Student: The target is an endoribonuclease L-PSP family protein from Burkholderiales.

Target sequence: MPAGHYAPAIIHDQLVYMSGTLPLGLSTHAPTPDSSFEAQLRQLLANCDAVLHAAGSATHKVISFTLYLTELGDWDAADQLLADFFGEHRPSRSVICVPRIRKGYAVQATLIAAL

Starting binder: SRARIERLIEVLASGNEEVQERLREALAALEAGDVEAARRGLRALARDHGEVVEIVLWFADRALYDEIMDEENQ

Modelled complex:
Amino acid sequence: MPAGHYAPAIIHDQLVYMSGTLPLGLSTHAPTPDSSFEAQLRQLLANCDAVLHAAGSATHKVISFTLYLTELGDWDAADQLLADFFGEHRPSRSVICVPRIRKGYAVQATLIAAL
Amino acid sequence: SRARIERLIEVLASGNEEVQERLREALAALEAGDVEAARRGLRALARDHGEVVEIVLWFADRALYDEIMDEENQ
Repeated sequence: MPAGHYAPAIIHDQLVYMSGTLPLGLSTHAPTPDSSFEAQLRQLLANCDAVLHAAGSATHKVISFTLYLTELGDWDAADQLLADFFGEHRPSRSVICVPRIRKGYAVQATLIAAL
Repeated sequence: SRARIERLIEVLASGNEEVQERLREALAALEAGDVEAARRGLRALARDHGEVVEIVLWFADRALYDEIMDEENQ
């Protein structure tokens, strides 16, 4: 398995810079690239929350959030799940359609958050 | 802190009791100062679960992260 030359997250000047996060999981219930978009995005968001927490941050402290998806038709589902995830919090946000994501996943994210 | 890392283990290794237990054992060994036991356990896990070990170890122990992940890159 190739390991990249990057960190899961960097903390600098009271900010968390999270690397591109995938819907990774080891559970028998964890999504694969063949799973529905919604299942993949739910796992991705759970992973983001867990990394934020490990870094000493939280979802309500996210400043900028970028979501990459491979099918534009998934936009409305993404919008709904992101609204559920952030609740009352409204970060700066981009949702961008790209040709492919590593390992064939349907979705990936990166973010910047305050401590 | 160990509490912050527990959520990572729960989310990334959810439903895989063996991996969760092995990660917790390795982290407990680190807390006890038994760095060699921790290193052995984390290397074994990294062979099959490298991406999860990478994320957990980054927050748990940066020196050990550098050691183990440099080995995986060679």

All structures and binding effects discussed here are computed, not measured.

What happens with p.Gly15Ser + p.His49Gln? The binder's loop residue Gly15 grazes target Ser27, and its His49 rests against target Leu26.

Tutor: Predicted affinity falls, so the start remains the running best. Both new residues keep those contacts, but binder Val19 loses target Leu26 and binder Leu12 loses target Asn47. Polar glutamine may cover the leucine less well than a ring does, though the serine could also be responsible.

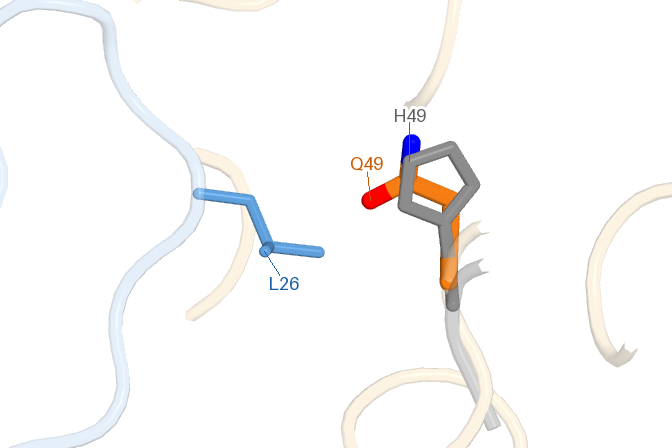
Replacement p.His49Gln beside target Leu26, with the old side chain gray, the new one orange and the target blue. The close-ups each come from a single predicted structure, whose polar contacts are dashed; the text follows the consensus of the predictions, so the two can differ.

Student: And p.Leu8Val + p.Phe59Tyr? Binder Leu8 meets target Ala50, Val51 and Ala54, while Phe59 meets target Val51, Ala54 and Ala55.

Tutor: This is predicted to diminish binding sharply. No reliable bound arrangement emerges, so the new contacts are unknown. That face of the target helix is nonpolar, and either shortening the leucine or adding a hydroxyl to the ring could spoil the fit.

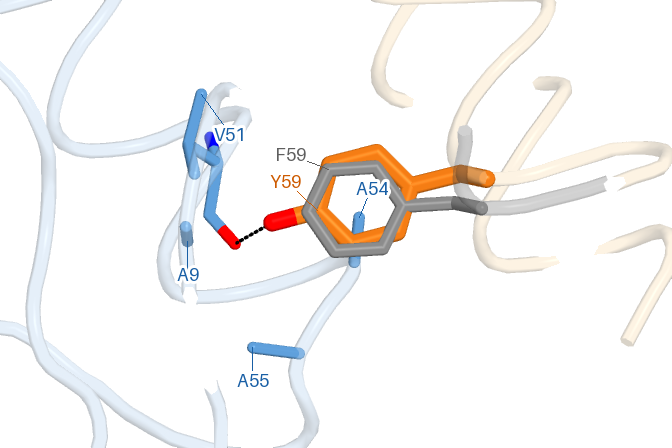
Replacement p.Phe59Tyr with target Ala9, Val51, Ala54 and Ala55.

Student: What about p.Ser14Gly + p.Glu72Met? Binder Ser14 hydrogen-bonds through its backbone to target Ser27, and Glu72, in the last helix, has no lasting contact.

Tutor: Predicted affinity rises, and this design becomes the running best. Gly14 still bonds to target Ser27, though the backbone-to-backbone pairing goes, and Met72 reaches target Pro2. The added nonpolar contact may help, or glycine may let the loop turn more easily.

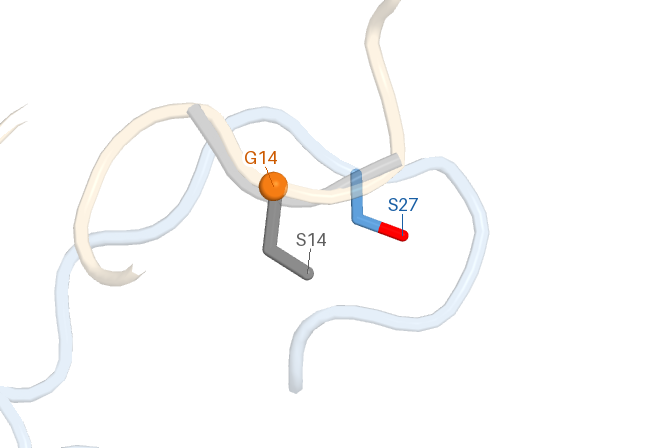
Replacement p.Ser14Gly beside target Ser27.

Student: How does p.Leu8Asn + p.His49Met fare? Binder Leu8 lies on target Ala50, Val51 and Ala54, and His49 on target Leu26.

Tutor: It is expected to hurt badly, and the binder cannot be placed with confidence. I suspect the asparagine, whose amide would find few hydrogen-bond partners among those nonpolar side chains, but its effect cannot be separated from the methionine's.

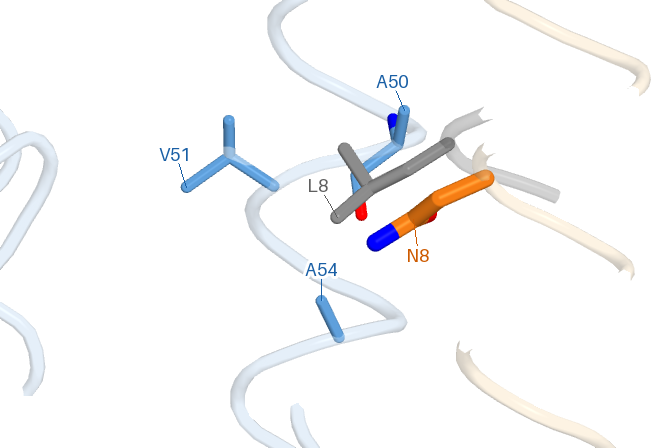
Replacement p.Leu8Asn with target Ala50, Val51 and Ala54.

Student: Take p.Glu54Asn + p.Tyr65Phe. Binder Glu54 leans on target Ala3, and Tyr65 only brushes target Tyr6.

Tutor: The pair is predicted to be harmless but no improvement, so the running best stands. Asn54 skims target Ala3 and Pro8, and Phe65 remains at the fringe of Tyr6. Apparently neither the lost charge nor the lost hydroxyl contributes much.

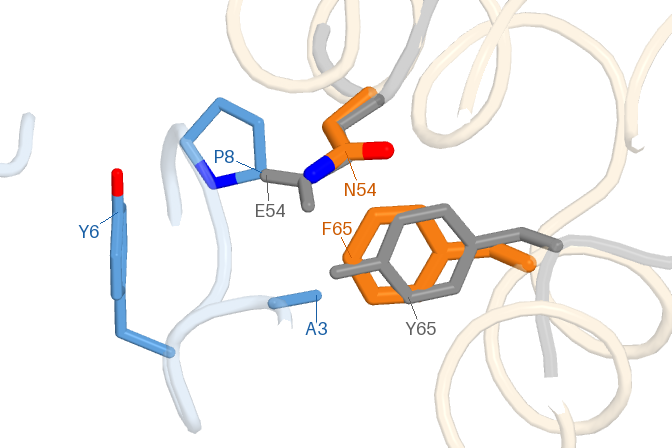
Replacements p.Glu54Asn + p.Tyr65Phe near target Ala3, Tyr6 and Pro8.

Student: What of p.Gly14Val + p.Val52Ala? The backbone of binder Gly14 bonds to target Ser27, and Val52, in the fourth helix, touches target Leu26.

Tutor: Predicted affinity falls. Both contacts persist, and binder Glu51 gains a hydrogen bond to target Tyr6. However, binder Leu12 loses target Asn47, Val19 loses target Leu26, and Trp58 loses its bond to the backbone of target Ala9. Branched valine may strain the loop, or alanine may leave Leu26 less enclosed.

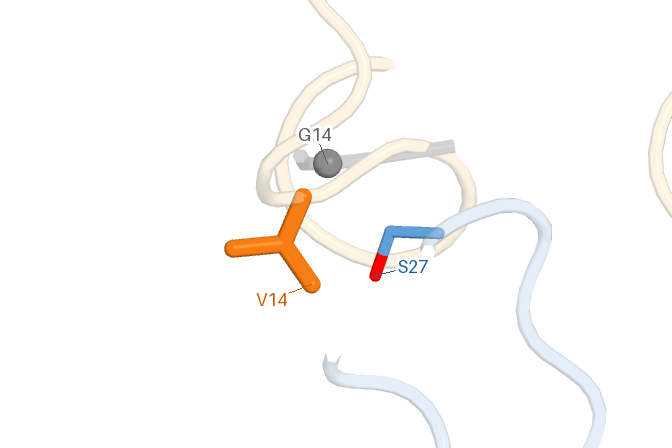
Replacement p.Gly14Val beside target Ser27.

Student: Consider p.Leu12Met + p.His49Phe. Binder Leu12 touches target Asn47 and pairs backbones with target Leu26, whose side chain meets binder His49.

Tutor: This is predicted to boost binding and becomes the running best. Met12 keeps the old contacts and also reaches target Leu24, Phe49 sits on Leu26, and binder Glu51 bonds to target Tyr6. A longer, flexible chain and a fully nonpolar ring both plausibly suit this leucine-bearing target loop.

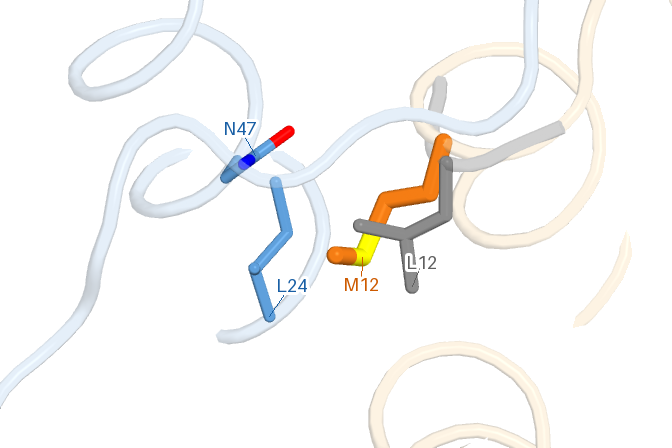
Replacement p.Leu12Met with target Leu24 and Asn47.

Student: And p.Val19Leu + p.Leu42Phe? Binder Val19, in the second helix, contacts target Leu26, while Leu42, in the third, makes no steady target contact.

Tutor: Predicted affinity rises, and both replacements join the running best. Leu19 stays on Leu26, and Phe42 stays off the target. Binder Met12 and Gly14 gain backbone bonds to target Ser27 and Thr28 respectively, and Val52 reaches target Gly25. Meanwhile, binder Leu8 loses target Val51, and Asn16 stops packing against Leu26. The larger side chains may reposition the binder so that the two loops pair better.

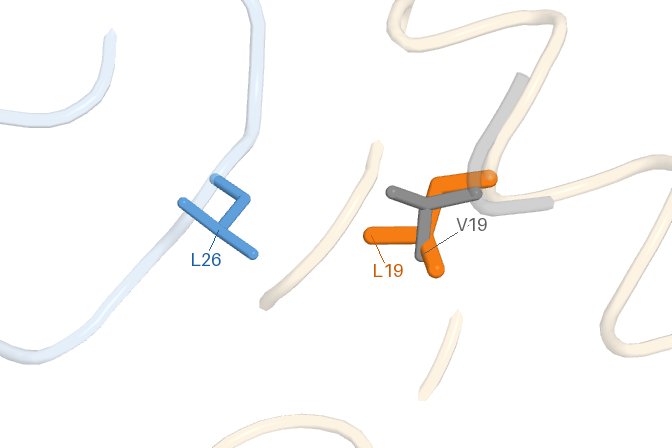
Replacement p.Val19Leu beside target Leu26.

Student: What does p.Val11Thr + p.Phe59Leu do? Binder Val11 nestles among target Ala46, Asn47 and Ala50, with a backbone bond to target Gln43. Phe59 covers target Val51, Ala54 and Ala55.

Tutor: It is predicted to be very harmful. Thr11 loses Asn47, and Leu59 retains only Ala54. Binder Arg4, Arg7 and Val52 also slip off target Gly56, Ala50 and Gly25 respectively. Leucine seems too small to span the ring's patch, and threonine's polarity may add to the cost.

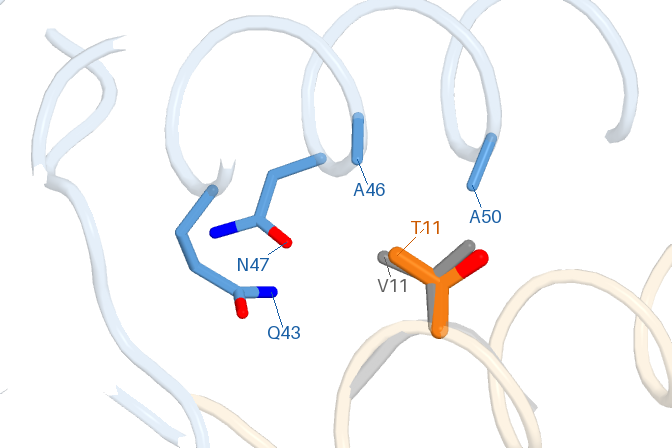
Replacement p.Val11Thr with target Gln43, Ala46, Asn47 and Ala50.

Student: How about p.Leu8Phe + p.Ala13Ile, both in the first helix? Binder Leu8 now rests on target Ala50, and Ala13 grazes target Leu26 and Ser27.

Tutor: Predicted affinity falls steeply. Phe8 adds target Val51 and Ile13 settles on Leu26, but binder Arg7 loses target Ala50, Val11 loses target Asn47, and Val52 loses target Gly25. The extra bulk may wedge the helix away, so gaining local contacts need not improve the whole fit.

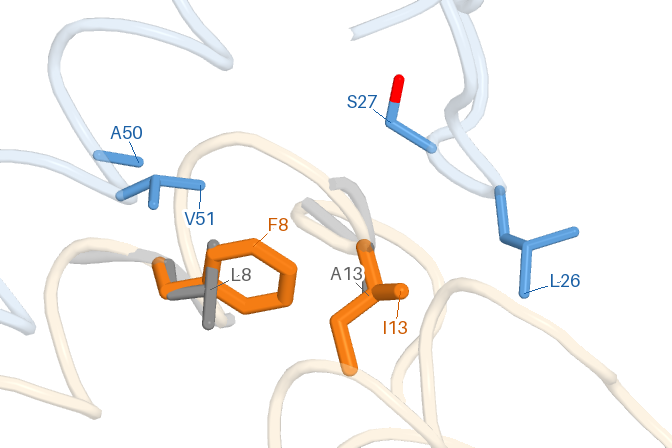
Replacements p.Leu8Phe + p.Ala13Ile with target Leu26, Ser27, Ala50 and Val51.

Student: What happens with p.Ala3Gly + p.Tyr65Trp? Binder Ala3 hardly reaches target His53, and Tyr65 only skims target Tyr6.

Tutor: This is expected to help, and it becomes the running best. Gly3 remains marginal, while Trp65 lies against target Tyr6 and Ala7, although binder Met69 loses target Ala3. The broader ring probably bridges a gap that tyrosine and phenylalanine leave, but the glycine may contribute too.

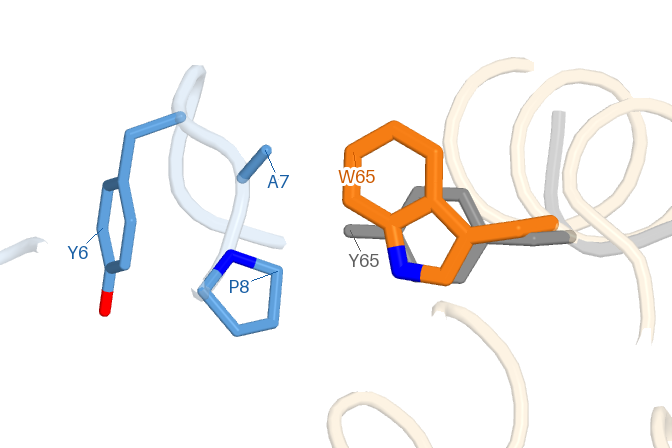
Replacement p.Tyr65Trp with target Tyr6, Ala7 and Pro8.

Student: Take p.Phe49Met + p.Glu54Arg. Binder Phe49 sits on target Leu26, and Glu54 now just brushes target Ala3.

Tutor: Together they are predicted to diminish binding. Met49 still meets Leu26, Arg54 grazes target Pro8, and binder Glu51 loses its bond to target Tyr6. A flexible chain may hold the leucine less snugly than a ring, or the charge reversal may disturb nearby Glu51.

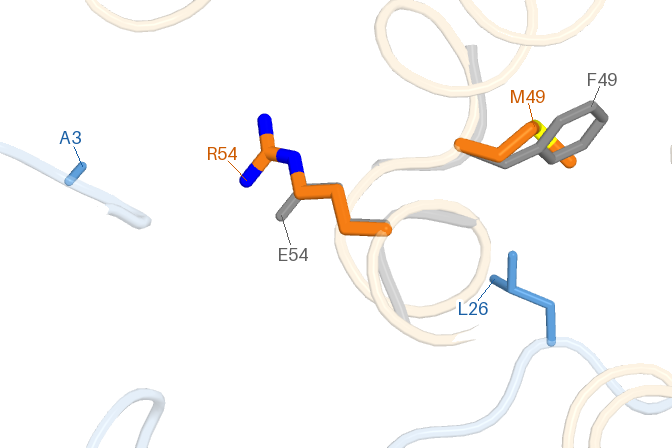
Replacements p.Phe49Met + p.Glu54Arg with target Ala3 and Leu26.

Student: And p.Glu51Ala + p.Trp65Ser? Binder Glu51 forms salt bridges with target Arg102 and Lys103, bonds to Tyr6 and touches Leu24. Trp65 covers target Tyr6 and Ala7.

Tutor: Predicted affinity falls. Ala51 only grazes Leu24, Ser65 has no stable contact, and binder Trp58 loses its bond to target Ala9. Binder Glu54 and Phe59 pick up target Ala3 and Pro8 respectively, which presumably cannot make up for the missing charge pairing and aromatic cover.

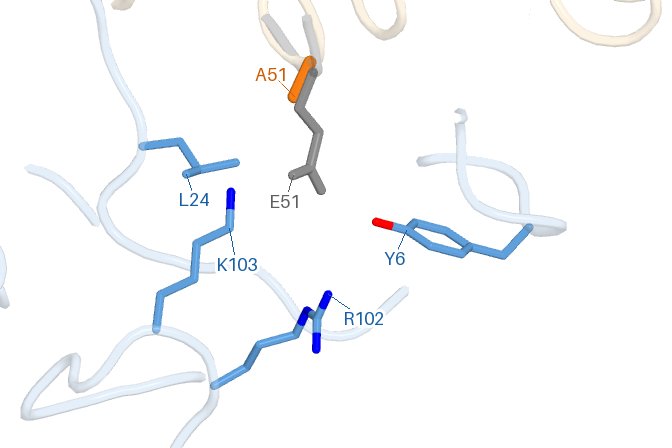
Replacement p.Glu51Ala with target Tyr6, Leu24, Arg102 and Lys103.

Student: What about p.Val11Ser + p.Asn73Asp? Binder Val11 fits against target Ala46, Asn47 and Ala50 and bonds to Gln43. Asn73 touches target Ala3 and bonds to its backbone.

Tutor: A large drop in affinity is predicted. Ser11 keeps the Gln43 bond and swaps its packing for hydrogen bonds to Asn47 and the Ala46 backbone. Asp73 is left brushing Ala3, and binder Met12 loses target Leu24. The new bonds probably repay little of the lost nonpolar fit, and aspartate lacks asparagine's side-chain hydrogen-bond donor.

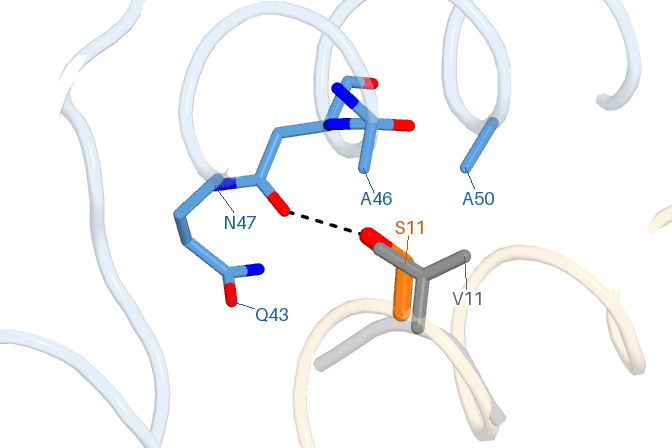
Replacement p.Val11Ser with target Gln43, Ala46, Asn47 and Ala50.

Student: How does p.Val11Leu + p.Met12Val fare? Binder Val11 has those same contacts, while Met12 touches target Leu24 and Asn47 and pairs backbones with Leu26 and Ser27.

Tutor: It is expected to hurt greatly. Leu11 retains only Ala46 and Ala50, and Val12 only the Leu26 bond. Binder Arg7 gains a bond to target His53 but leaves Ala50, while binder Gly14 and Asn16 lose their bonds to target Thr28 and Leu26. Position 11 may need valine's compact shape as well as its nonpolar character, and valine at 12 seems too short.

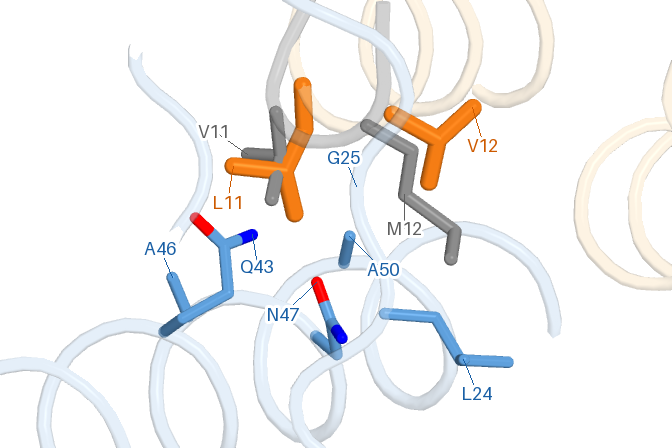
Replacements p.Val11Leu + p.Met12Val with target Leu24, Gly25, Gln43, Ala46, Asn47 and Ala50.

Student: Consider p.Phe59Gln + p.Met72Phe. Binder Phe59 spans target Val51, Ala54 and Ala55, and Met72 now lies against target Met1 and Ala3.

Tutor: This is predicted to be severely harmful, with no trustworthy bound structure. Glutamine offers a polar group to a nonpolar patch, and the poor results alongside tyrosine and leucine also suggest that phenylalanine suits position 59. Still, Phe72 could share the blame.

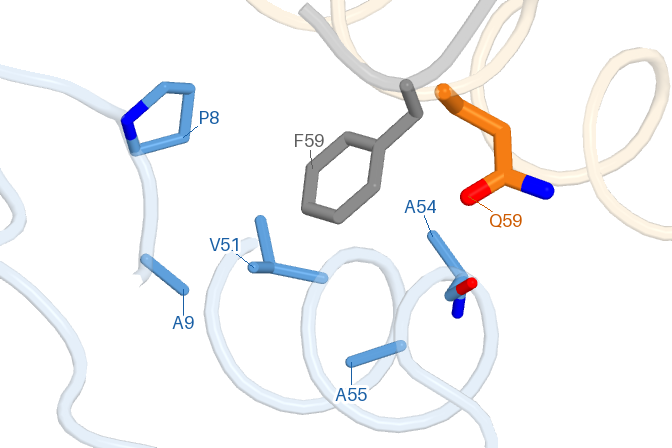
Replacement p.Phe59Gln with target Pro8, Ala9, Val51, Ala54 and Ala55.

Student: And p.Ile55Ser + p.Met72Phe? Binder Ile55 presses on target Pro8, and Met72 on target Met1 and Ala3.

Tutor: Predicted affinity falls sharply. Ser55 scarcely reaches Pro8, Phe72 has no steady contact, and binder Trp65 loses target Ala7, though Phe59 gains Pro8. Serine probably leaves a gap over the proline, and a rigid ring may follow the target's N-terminus less well than methionine.

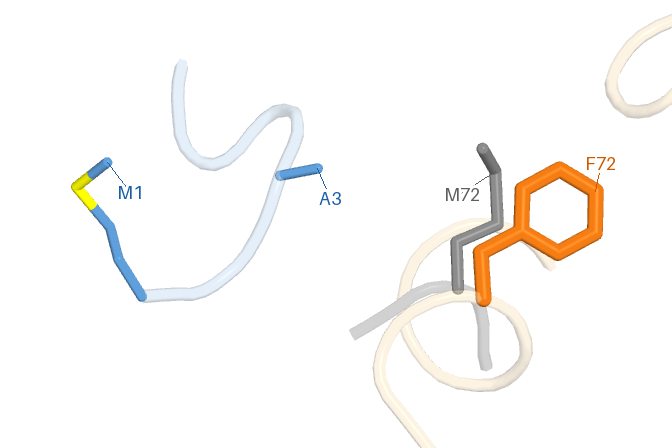
Replacement p.Met72Phe with target Met1 and Ala3.

Student: Which design is best overall?

Tutor: The one carrying p.Ala3Gly + p.Leu12Met + p.Ser14Gly + p.Val19Leu + p.Leu42Phe + p.His49Phe + p.Tyr65Trp + p.Glu72Met. Its predicted affinity is far above the start's, and its interface is modelled with confidence.

Final binder: SRGRIERLIEVMAGGNEELQERLREALAALEAGDVEAARRGFRALARDFGEVVEIVLWFADRALWDEIMDEMNQ

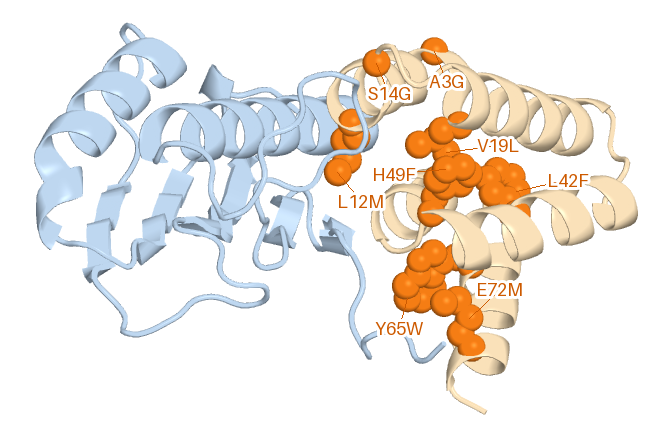
The whole final complex, with the target pale blue, the binder pale orange and the side chains that differ from the start as orange spheres.

Student: What does this target want from a binder?

Tutor: The predictions favor closely fitted nonpolar side chains in three areas, though paired replacements leave individual contributions uncertain. Against the target helix from Ala46 to Ala55, they favor binder Leu8, Val11 and Phe59, flanked by Arg4 and by Arg7, which pairs with target Asp49.

At the target loop from Leu24 to Thr28, they favor binder Leu19, Phe49 and Val52 around Leu26, a long Met12 reaching Leu24, and backbone hydrogen bonds from Met12 and Gly14.

Along the target's N-terminal stretch, they favor binder Ile55, Trp58, Trp65 and Met72. Polar support comes from binder Asn73, bonded to target Ala3, and from acidic Glu51, facing target Arg102 and Lys103.

They argue against polar or resized side chains at binder positions 8, 11 and 59, added bulk at 13 and 14, smaller residues at 12, 51, 52, 55 and 65, and phenylalanine at 72.